Interviewer: The target is a bacterial acetyltransferase of the GNAT family, with this sequence: MRDFVVSDLRAQPRFLADVADRIWRAWWREDGLPLETLRRGVEQSLVPGVVPTALVAHRGDLFLGTASLIDNDMEQRPLYRPWVAVVWAEAEQRGRGIGAALVETAATVAFAGGVDRVYLCAAPRNAAFYERLGWLRIEADVAGLDIFHLLRPG

The starting design is a helical minibinder of 87 residues: SFSKELKEFFKEFKEQFKKEVDLLKEGKISKKEAESFFDKYSKFAKKLAKDSEDSDDDKSSKKAVDQFLILIYKFKRLIKKIFKNKQ

Structure prediction before any mutation:
């Protein structure tokens, strides 16, 4: 039984700052991208639609993690779309299934939007995690990351 | 207009960017050359961001500049990945 909820950021917009901050810290701060540039990017997920969507895992007002469904996560593969991206769980909360719930929910959102498959890329060391969730590695070592897809059930 | 000229610039830039990424992956440019490309276009993107704040032009120009800036920083990330053990 989960002790947290995964919500669309559109339904829980108070988490916008947390989502933007964690994505920025994890993937962009070291490289010097301004936080405000990233925040405006996340704000695109507040517009009605399927892609982009930002998901938030939370317990009441406590932010636990995020993942996004976006149009493209690799310039090298412009025909693969959509992608689950920026999967993040708070360090103190890891091992509770938060990452899995976020990824599963993002895929469900994608399939409800009508696609037959959804993609993600990840470091090779994370392959076992995604494979346990039913994802298939379809390419190795594309700019140092492996590419996985998930097919719509049934 | 500013928006039209930006759009034309980004069409040309995308072609140059693809070439640069290919050269980098193929080992045909040095780390220094790749960093020079990054420095040139990050400086230009920052100028565009500043210019878009000073103009009456709206969200559309800021969004385009943000997307350009993100793309340039993705290139910086690729440089770091390719040359990781040489720093």
């Amino acid at each position: 039984m989960r002790d947290f909820v995964v919500s669309d950021l559109r339904a829980q917009p108070r988490f916008l700052a947390d989502v933007a901050d964690r994505i920025w810290r994890a993937w962009w701060r070291e490289d010097g991208l301004p936080l405000e540039t990233l925040r405006r990017g996340v704000e695109q997920s507040l517009v009605p639609g399927v892609v982009p969507t930002a998901l938030v895992a939370h317990r009441g007002d406590l932010f636990l993690g995020t993942a996004s469904l976006i149009d493209n996560d690799m310039e090298q593969r412009p025909l693969y779309r959509p992608w689950v991206a920026v999967v993040w769980a708070e360090a103190e909360q890891r091992g509770r299934g938060i990452g899995a719930a976020l990824v599963e929910t993002a895929a469900t959102v994608a399939f409800a939007g009508g696609v037959d498959r959804v993609y993600l890329c990840a470091a090779p060391r994370n392959a076992a995690f995604y494979e346990r969730l039913g994802w298939l590695r379809i390419e190795a070592d594309v700019a140092g990351l492996d590419i996985f897809h998930l097919l719509r059930p049934g | 207009s500013f928006s039209k000229e930006l759009k034309e610039f980004f069409k040309e830039f995308k072609e140059q960017f693809k070439k640069e990424v290919d050269l980098l992956k193929e080992g045909k440019i040095s780390k220094k050359e790749a960093e020079s490309f990054f420095d040139k276009y990050s400086k230009f993107a920052k100028k565009l961001a500043k210019d878009s704040e000073d103009s009456d032009d709206d969200k559309s120009s800021k969004k385009a500049v943000d997307q350009f800036l993100i793309l340039i920083y993705k290139f910086k990330r690729l440089i770091k990945k390719i040359f990781k053990n040489k720093q």

Where do they meet?

Designer: The target offers Trp27, Trp28, Glu30, Asp31, Thr37, Arg40 and Gln44 in helices, Leu145 in a strand, and Gly32, Leu33, Asn72, Glu75, Gln76, Ala143 and Gly144 in loops. The binder faces them mainly with its third helix. Every structure here, and every gain, loss or tie, is a computed estimate rather than a measurement.

Interviewer: What does p.Lys80Asn do to the starting binder?

Designer: It gives a poorer predicted binder. Lys80 forms salt bridges with the target's Glu30 and Asp31, whereas the variant has no reliable placement. Asparagine is shorter and uncharged, so it probably cannot serve that acidic patch.

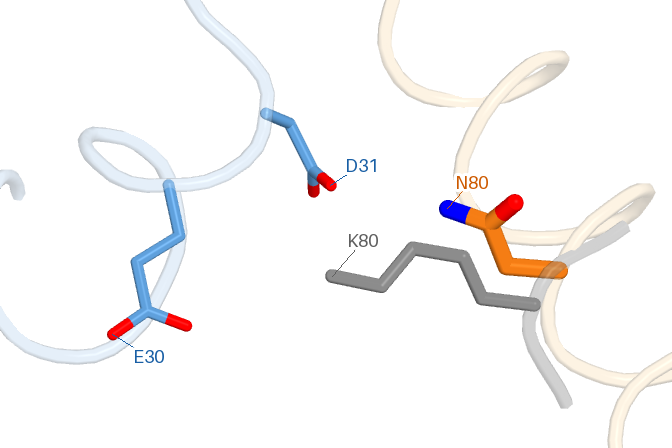
The p.Lys80Asn swap beside target Glu30 and Asp31, with the old side chain gray, the new one orange and target residues blue. In every panel, a dashed line is a polar contact in that particular model; a bond that most other predictions lack is treated as absent in the text.

Interviewer: And p.Lys74Glu?

Designer: That is a large predicted loss. Lys74 lies against the target's Trp28, and with glutamate the model cannot settle on a complex. Lysine's long chain suits an aromatic ring, while a negative charge may be unwelcome near the target's Glu75.

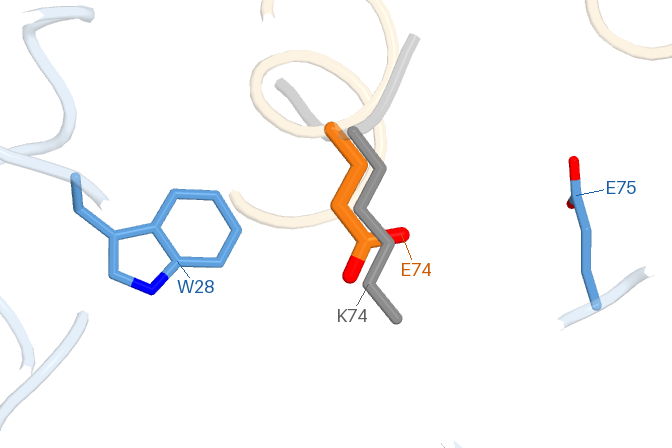
The p.Lys74Glu swap with target Trp28 and Glu75.

Interviewer: How do p.Leu69Phe, p.Lys74Ile and p.Leu78Phe fare together?

Designer: The modelled interaction gets much weaker. Originally, Leu69 rests on the target's Thr37, Lys74 meets Trp28, and Leu78 grazes Ala143. Afterwards the docking is uncertain. The added rings might crowd the interface, or the lysine may be missed, but this trial cannot separate those causes.

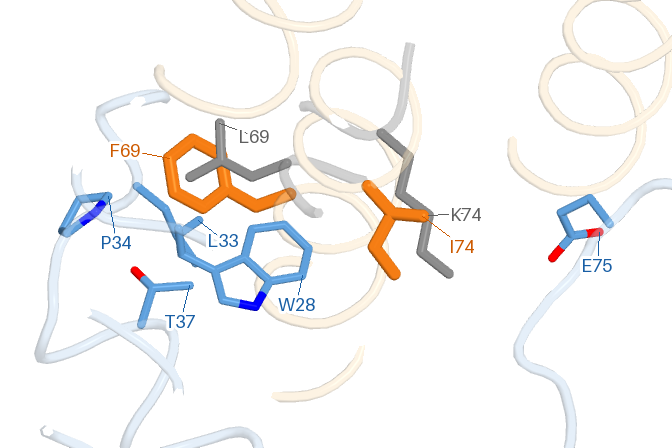
The p.Leu69Phe and p.Lys74Ile swaps with target Trp28, Leu33, Pro34, Thr37 and Glu75.

Interviewer: What about p.Leu69Gln with p.Lys76Glu?

Designer: The pair is predicted to bind far worse, and no dependable arrangement emerges. Leu69 had supplied a nonpolar contact with target Thr37, while Lys76 had lain against target Asp31 and hydrogen-bonded to its backbone. Making the former polar or the latter acidic could each do harm.

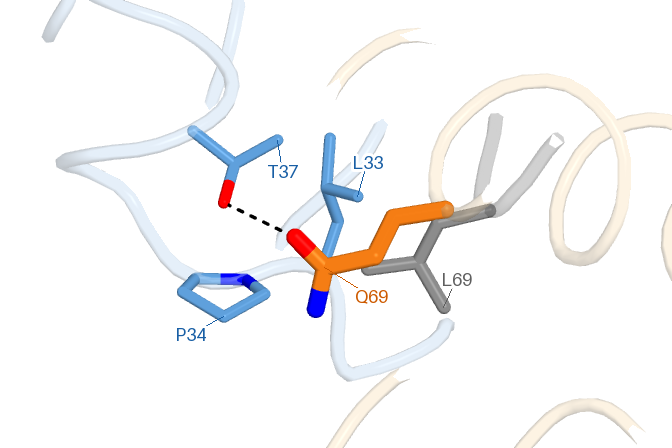
The p.Leu69Gln swap with target Leu33, Pro34 and Thr37.

Interviewer: What comes of p.Arg77Met?

Designer: A predicted loss. Arg77 leans on the target's Trp28, and the methionine variant cannot be positioned with confidence. Methionine is also long and flexible, so the missing positive charge, close to target Asp31, is a plausible cause.

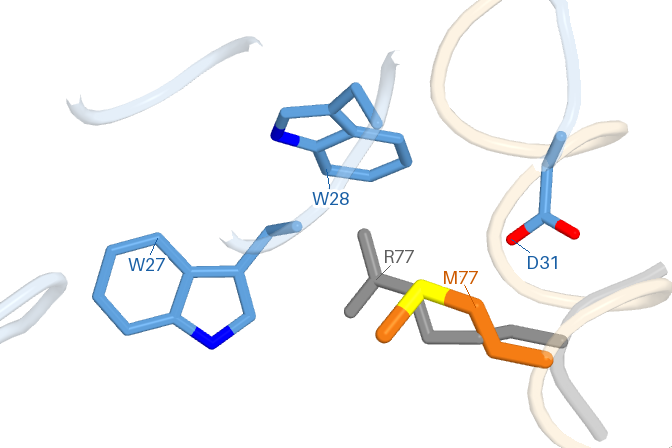
The p.Arg77Met swap with target Trp27, Trp28 and Asp31.

Interviewer: How about p.Lys62Gln plus p.Leu69Ile?

Designer: This is a better predicted binder and becomes the current lead. Lys62 had no consistent partner, but Gln62 touches the target's Arg40, perhaps because like charges no longer repel. Ile69 keeps leucine's contact with target Thr37, although the binder's Ile70 loses target Leu33. Neither swap can claim the gain alone.

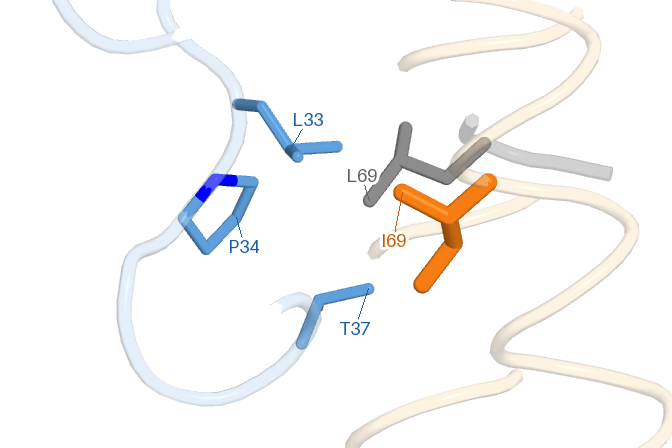
The p.Leu69Ile swap with target Leu33, Pro34 and Thr37.

Interviewer: What happens with p.Lys25Asn, in the first helix?

Designer: The modelled interaction gets stronger, so the swap joins the current lead. Both side chains touch the target's Gln76, and the binder's Phe17 now reaches target Glu75. The shorter, neutral residue may let this helix sit more snugly against the loop.

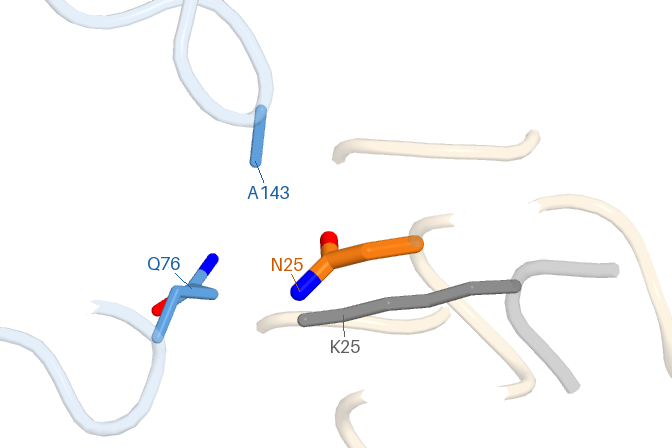
The p.Lys25Asn swap with target Gln76 and Ala143.

Interviewer: And p.Tyr73His combined with p.Leu78Gly?

Designer: That variant is far inferior by the score, with no trustworthy bound structure. Tyr73 had nestled among the target's Trp28, Asp31, Gly32 and Leu33, hydrogen-bonding to the Gly32 backbone, and Leu78 had met target Gln76. Histidine has less reach than tyrosine, while glycine removes a side chain and tends to loosen helices. Either could be responsible.

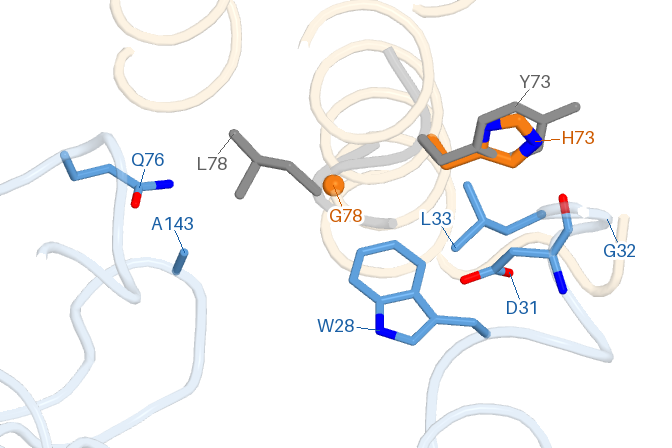
The p.Tyr73His and p.Leu78Gly swaps with target Trp28, Asp31, Gly32, Leu33, Gln76 and Ala143.

Interviewer: What does p.Val21Gly do?

Designer: It is predicted to bind worse. Val21 sits against the target's Glu75 and Gln76, whereas glycine only brushes Gln76. The binder's Lys18 picks up target Pro78, and its Leu78 gains target Ala143, but these apparently fail to make up for the lost valine.

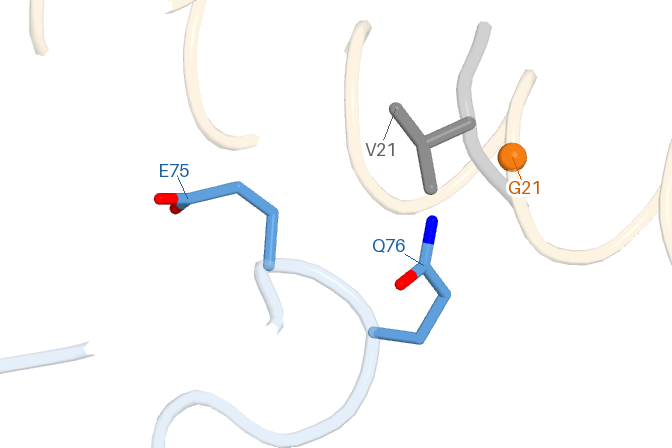
The p.Val21Gly swap with target Glu75 and Gln76.

Interviewer: How does p.Lys81Arg turn out?

Designer: It brings a predicted gain and is carried forward. In the current lead, Lys81 only skims the target's Ala143 and Leu145. Arginine settles against both and hydrogen-bonds to the Ala143 backbone. Its longer reach and broad, flat tip probably suit that surface.

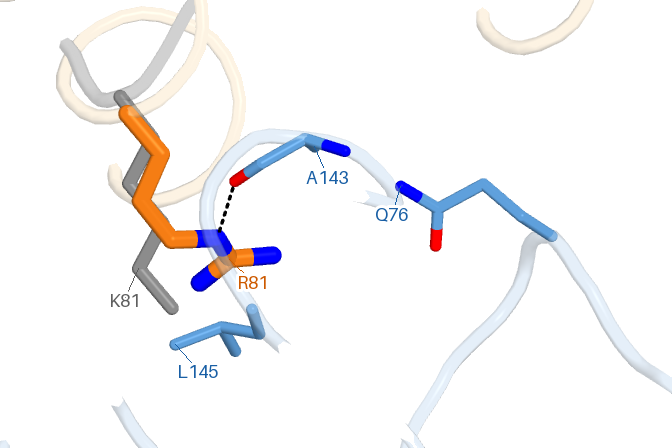
The p.Lys81Arg swap with target Gln76, Ala143 and Leu145.

Interviewer: What about p.Val21Lys?

Designer: The result is a poorer predicted binder. Val21 by now makes only glancing contact with target Gln76, and lysine adds a salt bridge to target Glu75. However, the binder's Phe17 and Leu71 lose Glu75, and its Lys63 loses target Gln44. The bridge seems to cost contacts elsewhere. Together with the glycine result, this suggests a compact nonpolar residue fits here.

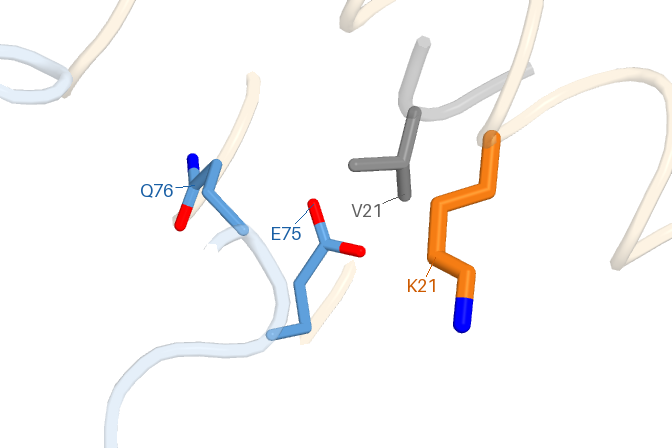
The p.Val21Lys swap with target Glu75 and Gln76.

Interviewer: And the combination of p.Leu71Asn, p.Tyr73Gln and p.Arg81Met?

Designer: It produces a large predicted loss and leaves the binder's position unresolved. Leu71 had touched target Glu75, Tyr73 had filled its niche by Trp28 and Gly32, and Arg81 had bonded to the Ala143 backbone. Glutamine lacks the ring, and methionine's side chain cannot donate that bond. Both trials replacing Tyr73 fare badly, though neither isolates it.

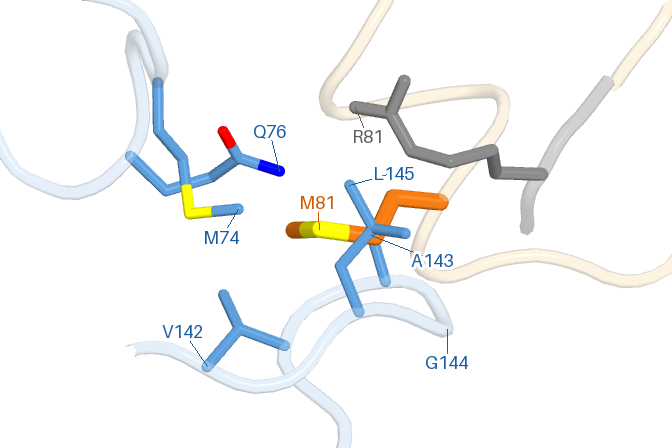
The p.Arg81Met swap, with the variant laid onto the earlier design's pose, beside target Met74, Gln76, Val142, Ala143, Gly144 and Leu145.

Interviewer: What is the effect of p.Arg77Lys?

Designer: Predicted binding is about level, so the current lead stands. Arg77 lies against the target's Trp27 and Trp28. Lysine keeps Trp28, hydrogen-bonds to the Trp27 backbone and forms a salt bridge with Asp31, while the binder's Val21 and Lys74 gain target Glu75. The extra contacts bring no clear advantage. Given the methionine result, positive charge may be what matters.

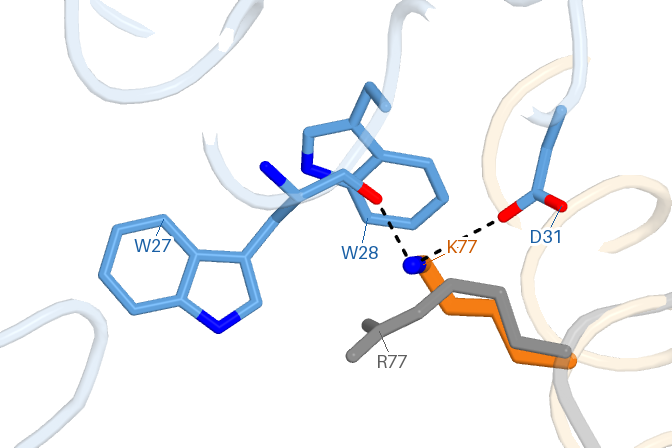
The p.Arg77Lys swap with target Trp27, Trp28 and Asp31.

Interviewer: How about p.Ile82Val?

Designer: The modelled interaction is essentially unchanged, and the swap is left out. Either residue only just reaches the target's Ala143, so trimming a carbon at this edge probably matters little.

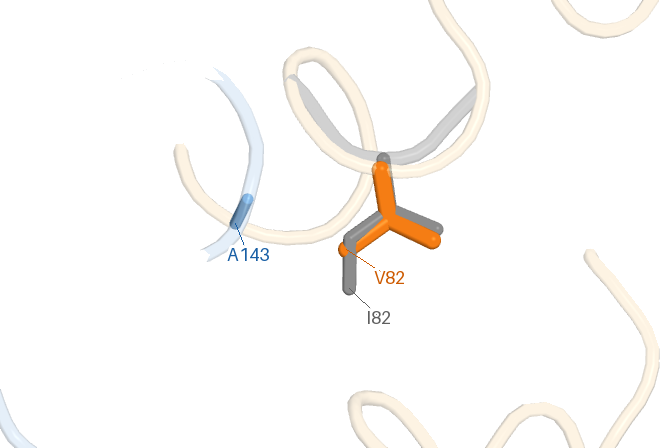
The p.Ile82Val swap with target Ala143.

Interviewer: And p.Leu78Met?

Designer: It roughly ties by the score and is not kept. Leucine touches the target's Gln76, and methionine extends to Glu75 as well. The binder's Val21 gains target Gln76, while its Lys63 loses target Gln44. These shifts may simply offset each other.

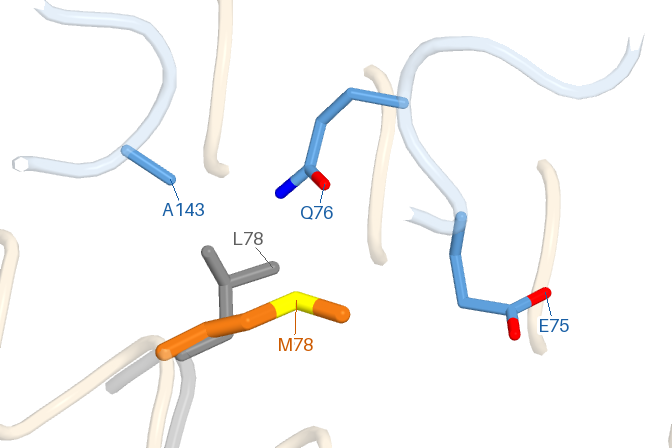
The p.Leu78Met swap with target Glu75, Gln76 and Ala143.

Interviewer: What happens when p.Lys46Glu, p.Ser52Leu and p.Arg77Lys come together?

Designer: The variant is superior by the score and becomes the current lead. Lys77 again meets the target's Trp27 backbone, Trp28 and Asp31. Positions 46 and 52, in the binder's second helix, have no lasting target contact before or after. Since p.Arg77Lys alone was neutral, the other swaps presumably contribute, separately or in combination, but the contacts do not show how.

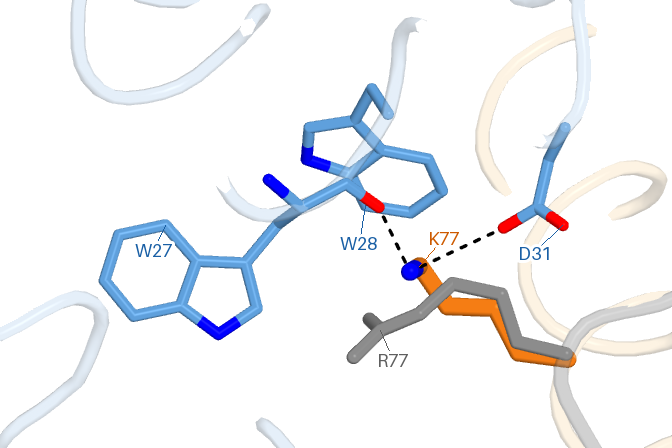
The p.Arg77Lys swap with target Trp27, Trp28 and Asp31.

Interviewer: Which design is best overall?

Designer: That last one, a far better predicted binder than the start, with a confidently modelled interface. It carries p.Lys25Asn, p.Lys46Glu, p.Ser52Leu, p.Lys62Gln, p.Leu69Ile, p.Arg77Lys and p.Lys81Arg.

Its sequence is: SFSKELKEFFKEFKEQFKKEVDLLNEGKISKKEAESFFDKYSKFAEKLAKDLEDSDDDKSSQKAVDQFIILIYKFKKLIKRIFKNKQ

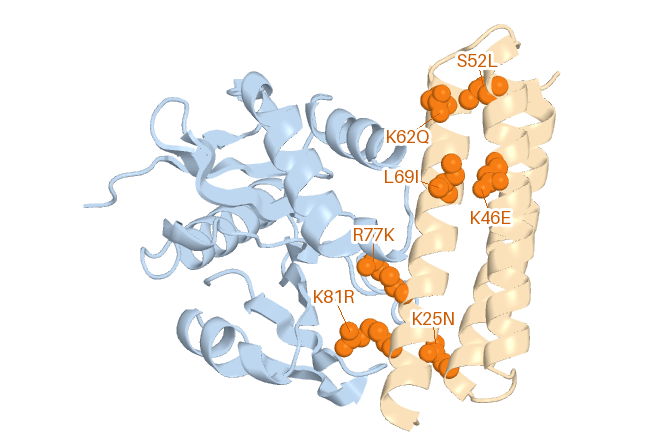
The whole final complex, with the target pale blue, the binder pale orange and side chains that differ from the start as orange spheres.

Interviewer: So what does this target want from a binder?

Designer: The predictions favor a helix presenting positive side chains to the target's acidic and aromatic surface: Lys80 by Glu30 and Asp31, Lys76 by Asp31, lysine or arginine at 77 by the tryptophans, and Lys74 between Trp28 and Glu75. Among them, Tyr73 supplies a ring and a hydrogen bond to target Gly32.

Along the same helix, they favor aliphatic residues at 69 and 70 against target Thr37, Asp66 and neutral Gln62 facing target Arg40, and arginine at 81 reaching target Ala143 and Leu145. Near the target's Glu75 and Gln76, the binder does well in the models with Phe17, Val21, Asn25 and leucine or methionine at 78.

The predictions argue against neutralizing 77 or 80, making 74 acidic, and putting glycine or lysine at 21. Replacing Tyr73 or making 76 acidic also looks risky, though that evidence comes only from combined swaps.